Client: A tryptophan on a strand, with helices and loops nearby, marks our site on excinuclease ABC subunit C from Xaviernesmea rhizosphaerae.

The target sequence, possibly a single domain of the protein, is: MCGFVYMMSDKPRGVIYTGVTSDLQGRIWEHRNEVREGFTSKYQAKNLIWFERHPNIVLAIQCEKSLKRYRREWKIRLIEELNPTWLDLYEEIDRIDNPYMPHRNTTRWNDYN

The starting nanobody is: QVQLAESGGGLVQAGGSLRLSCAASGRTSSLIMTGWFRQAPGKERDFVAGIDKKGGNMYYADSVKGRFTITRDNYKNTLYLQMDSLKPEDTAVYYCKGFYINTRDLTLKSVWGQGTLVTVSS

Co-folded model of the target and the binder:
């Protein structure tokens, strides 16, 4: 089972939240919709600005623990090496759709009705 | 594969102007073109200018503010850098940058062009 380490923010060089999940799309959806109280809801850190896939969740957790020890300047460097303008990547991972098949995120939304 | 190709570099006198272009080719459907960087001899690659996905916000390094303008043509899938009032310290290889997300496995990859040389003589 794959794992993802990710970072959320509110604006370029704004707050940085580091997290880990086995379900990147679902977890980011939860942050954006404030399903749970926490850092991202308190600071409005709804933008997915960086992520990294790992072969399994144990490796992802180890990476997340390491990244949480990084100084802020090192996290900024890591982010800007890949995503220099801090673009929100959620729409791009939300586009994991086949136009001829039901959308993964759309199915999730429809499940509440 | 996705490829980025810069063009428009060359030799120009100080105070002159150049317009750089960066064209994307290949499988461009998930490519996001983000901006321009430059690398002078013996230095690290530095950020020059960036533009967000929707084109509403532009970002510039302090050294180029007021002189350089970034634009994007979404129809041509092309990024531009207009460079005015050029100075000898603007001499560098200029690179455009993007990234894409492999949607099969959610991996995020950088894409760089090969670069175009800009030389500003005094």

Consultant: The structures are computed rather than measured, and so is every verdict on whether a change helps, harms or leaves binding alone. Each round is compared with the parent sequence, the best design up to that point.

Client: Take I101R, in the binder's CDR3. What does Ile101 touch, and what happens?

Consultant: The starting nanobody cannot be placed reliably on the target, so none of its residues has known contacts. The variant underperforms in silico, and its placement is also uncertain.

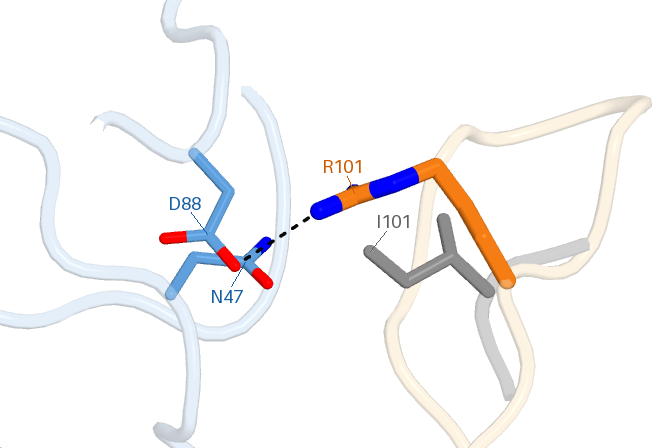
I101R near target Asn47 and Asp88, with the old binder laid onto the new pose, the old side chain gray, the new one orange and target residues blue. Here and below, any dashes link polar atoms that lie close in one sampled model; the discussion ignores those that don't recur across predictions.

Client: What about S110W, also in CDR3?

Consultant: It is predicted to bind more weakly. No dependable pose emerges to explain why.

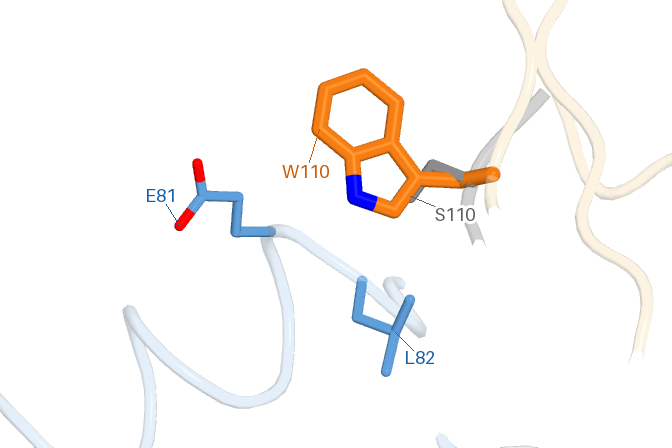
S110W with target Glu81 and Leu82.

Client: And a smaller ring there, S110F?

Consultant: That too is inferior by the score, with no settled pose. The position may dislike bulky aromatics.

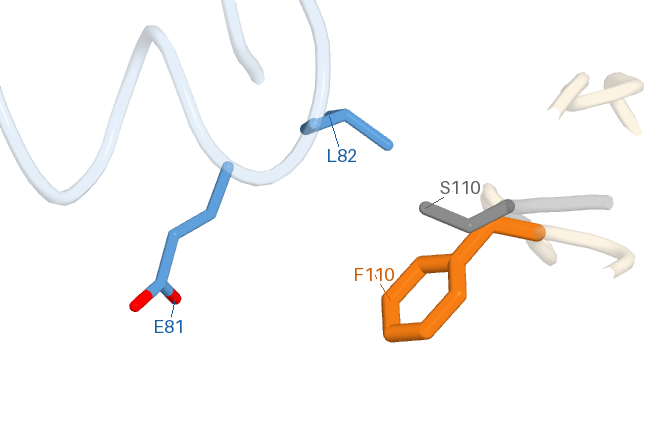
S110F with target Glu81 and Leu82.

Client: L108Q makes a CDR3 leucine polar. How does it fare?

Consultant: It comes out about level, so the parent sequence stays. There is a credible pose, though: binder Gln108 hydrogen-bonds to the backbone of target Phe51 and rests against Phe51 and Leu82.

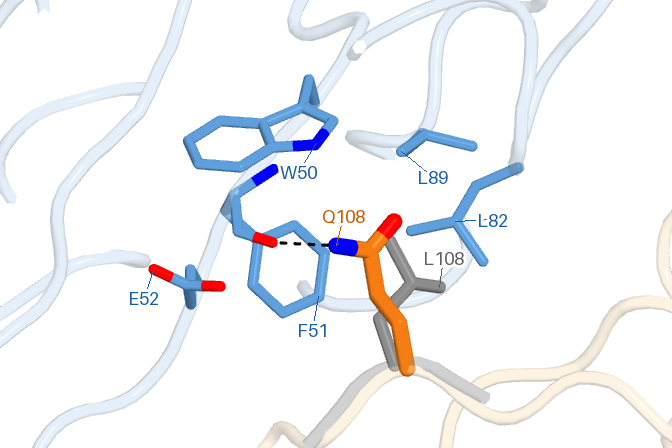
L108Q with target Trp50, Phe51, Glu52, Leu82 and Leu89.

Client: What does F99R do in CDR3?

Consultant: Trading the ring for a positive charge underperforms in silico. There are no trustworthy contacts to interpret.

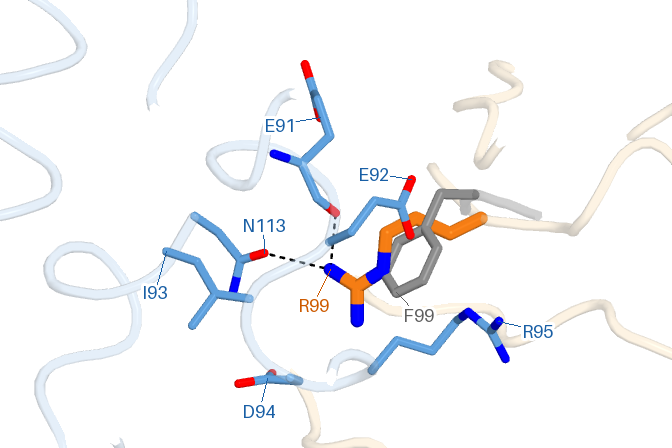
F99R near target Glu91 through Arg95, with the old binder superimposed on the new pose.

Client: And L106R, further along that loop?

Consultant: Predicted binding is weaker and the pose unresolved. Perhaps charge is unwelcome at this position.

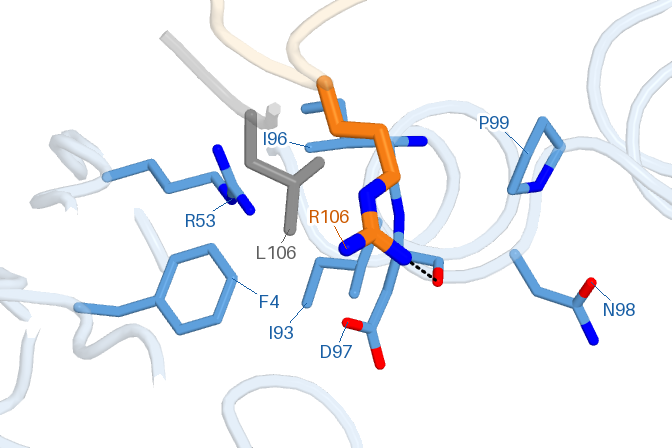
L106R with target Phe4, Arg53, Ile93 and Ile96.

Client: How about L106H?

Consultant: Histidine is also inferior by the score, and the placement remains doubtful. Both results would fit a preference for a nonpolar side chain.

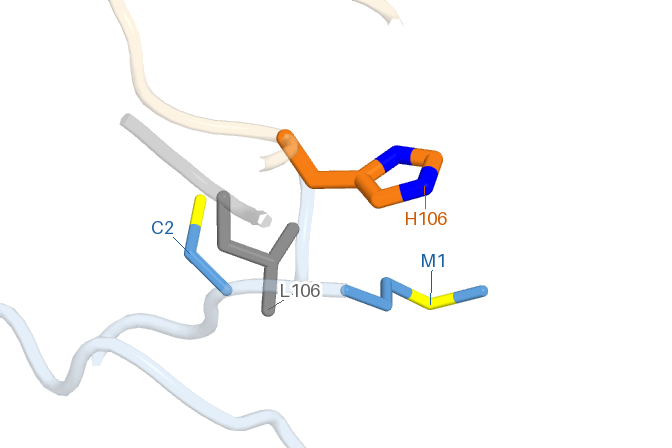
L106H near target Met1 and Cys2, with the old binder laid onto the new pose.

Client: What comes of I101W?

Consultant: The variant is expected to bind more weakly. Extra hydrophobic bulk here yields no clear pose.

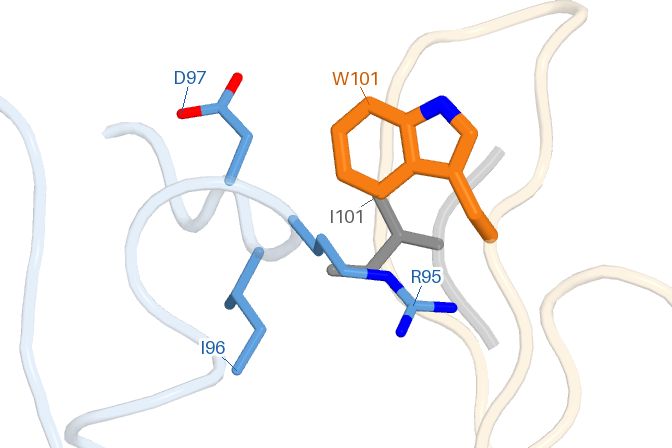
I101W near target Arg95, Ile96 and Asp97, with the old binder overlaid on the new pose.

Client: And K97H, at the base of CDR3?

Consultant: The prediction is essentially unchanged and the pose still uncertain, so the binder keeps Lys97.

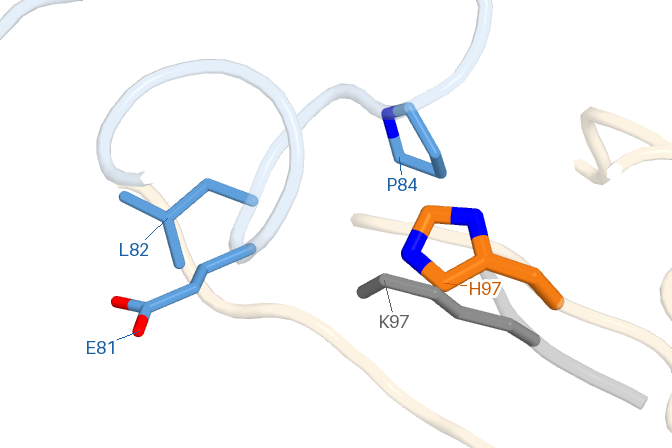
K97H with target Glu81, Leu82 and Pro84.

Client: I101E introduces a negative charge. What follows?

Consultant: It underperforms in silico, again without reliable contacts. Since arginine, tryptophan and glutamate all trail isoleucine, a compact nonpolar residue may fit best.

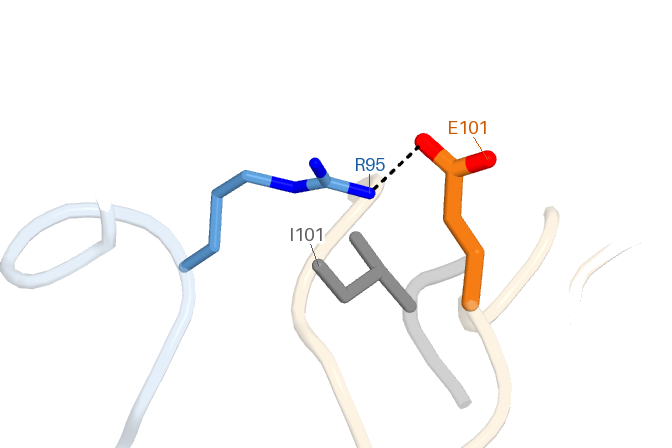
I101E near target Arg95, with the old binder superimposed on the new pose.

Client: What about L106F, still on the starting sequence?

Consultant: It is predicted to bind far more tightly and becomes the parent sequence. The pose is now well defined, with binder Phe106 nestled against target Phe4, Leu24, Gln25, Ile93, Ile96, Asn98 and Tyr100. A broad nonpolar ring probably fills this largely hydrophobic pocket better than leucine. That would also account for arginine and histidine, whose polar groups are costly to bury.

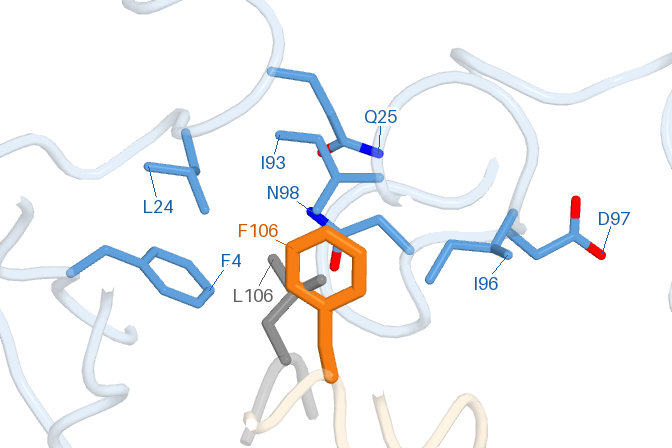
L106F with target Phe4, Leu24, Gln25, Ile93, Ile96 and Asn98.

Client: In this parent sequence, CDR2 Lys53 forms a salt bridge with target Glu92. What does K53R do?

Consultant: The modelled interface deteriorates sharply, and the binder can no longer be placed with confidence. Arginine keeps the charge, so its larger head group may be responsible, but the contacts do not explain so big a loss. Lys53 stays.

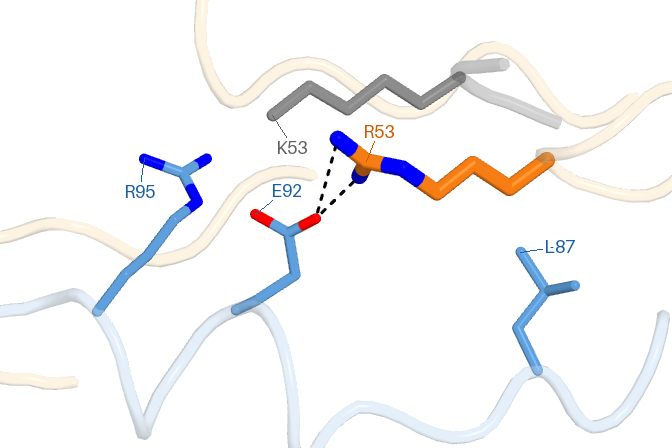
K53R with target Leu87, Glu92 and Arg95.

Client: Binder Phe99 lies against target Leu82, Asn83 and Leu89. How does F99L compare?

Consultant: It outperforms the parent sequence in silico and is carried forward. Leu99 still meets target Leu82 and Asn83 but not Leu89, and binder Lys97 gains a hydrogen bond to the backbone of target Leu82. Meanwhile binder Met33 loses target Thr85, and binder Leu108 loses target Trp50. A smaller side chain that stays nonpolar, unlike the earlier arginine, may let the loop settle into that hydrogen bond.

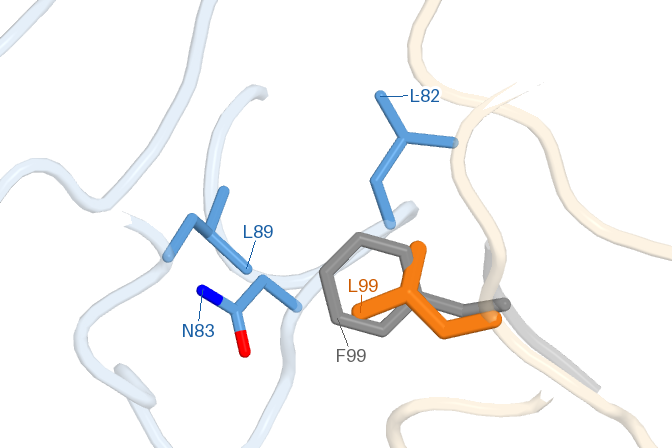
F99L with target Leu82, Asn83 and Leu89.

Client: CDR2 Tyr59 touches target Thr85 and Leu87. What about Y59H?

Consultant: It roughly ties by the score and is not adopted. His59 keeps only Thr85. Binder Ile32 shifts from target Leu89 to Leu87, and binder Met33 from target Leu87 to Thr85, so gains and losses may cancel.

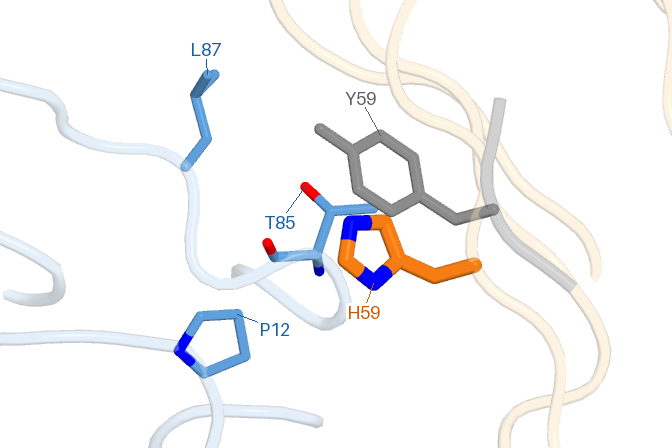
Y59H with target Pro12, Thr85 and Leu87.

Client: Binder Leu108 sits against target Phe51, Leu82 and Leu89. What happens with L108Y?

Consultant: Predicted binding is much weaker, so leucine stays. The defined pose disappears, plausibly because a rigid tyrosine ring is too large for the space. Glutamine, nearer to leucine in size, is tolerated here, although that comparison is on the starting sequence.

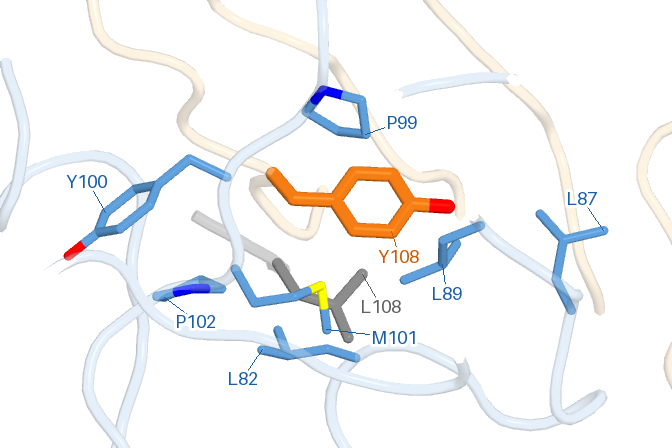
L108Y with target Leu82, Leu87, Leu89 and Tyr100.

Client: Back to binder Tyr59, on target Thr85 and Leu87. What does Y59V give?

Consultant: The modelled interface holds about steady, and the parent sequence is retained. Val59 touches only Thr85, binder Ile32 and Met33 shift as they do with histidine, and binder Asn57 gains a hydrogen bond to the backbone of target Thr85. The tyrosine ring appears dispensable.

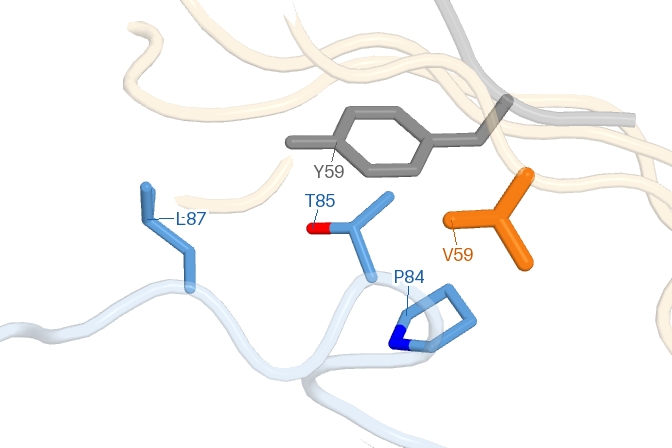
Y59V with target Pro84, Thr85 and Leu87.

Client: CDR1 Met33 contacts target Pro84 and Leu87. How does M33Q fare?

Consultant: The modelled interface improves, and the change is kept. Gln33 hydrogen-bonds to target Asn83 and Thr85 while lying against Pro84 and Thr85. Binder Asp52 gains its own hydrogen bond to Thr85, binder Ile32 moves from target Leu89 to Leu87, and binder Lys53 loses its salt bridge to target Glu92. An amide likely suits this polar loop better than methionine does, enough to outweigh the lost salt bridge.

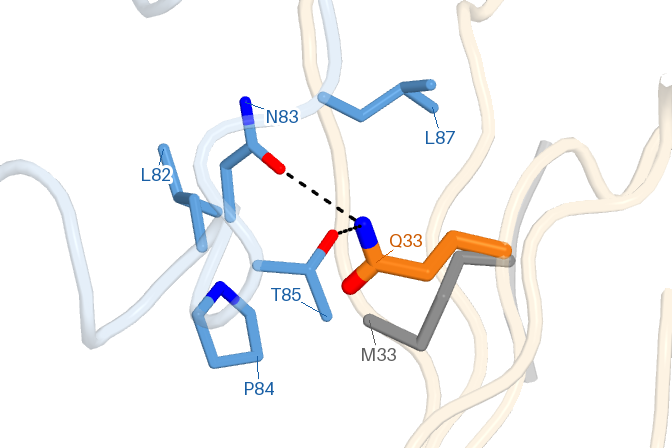
M33Q with target Leu82, Asn83, Pro84, Thr85 and Leu87.

Client: Which design comes out best overall?

Consultant: The one carrying L106F, F99L and M33Q. It is far superior to the start by the score, and its interface is predicted with confidence.

Its sequence is: QVQLAESGGGLVQAGGSLRLSCAASGRTSSLIQTGWFRQAPGKERDFVAGIDKKGGNMYYADSVKGRFTITRDNYKNTLYLQMDSLKPEDTAVYYCKGLYINTRDFTLKSVWGQGTLVTVSS

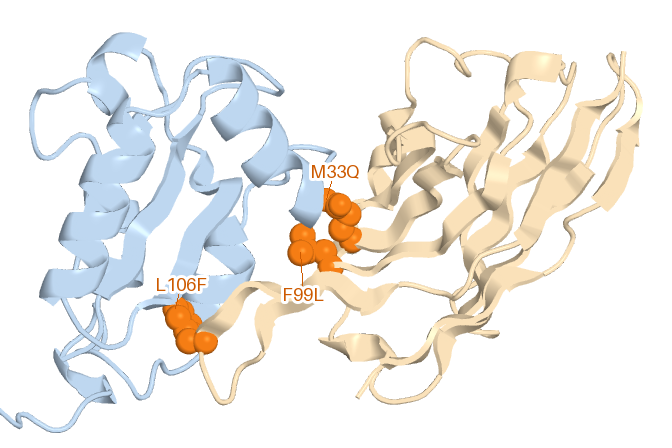
The whole final complex, with the target pale blue, the binder pale orange and the side chains that differ from the start as orange spheres.

Client: So what does this target want from a binder?

Consultant: Above all, the predictions favor phenylalanine at binder position 106, in the pocket lined by target Phe4, Leu24, Ile93 and Ile96. Elsewhere in CDR3 they favor medium aliphatic side chains: Leu99 on target Leu82 and Asn83, Ile101 on target Phe51 and Glu92, and Leu108 among target Trp50, Phe51, Leu82 and Leu89.

At the target loop from Asn83 to Thr85, they favor hydrogen-bonding partners, with binder Gln33 supported by Asp52. The final model also has framework Phe37 and Phe47 against target Pro84, binder Lys54 in a salt bridge with target Glu91, and the backbone of binder Asp105 hydrogen-bonded to target Arg53, though no round tests these. Binder position 59 is permissive, accepting histidine or valine.

The predictions argue most strongly against tyrosine at binder position 108 and arginine at 53. On the starting sequence, where poses are uncertain, they also disfavor arginine or histidine at 106, arginine at 99, charge or tryptophan at 101, and large aromatics at 110.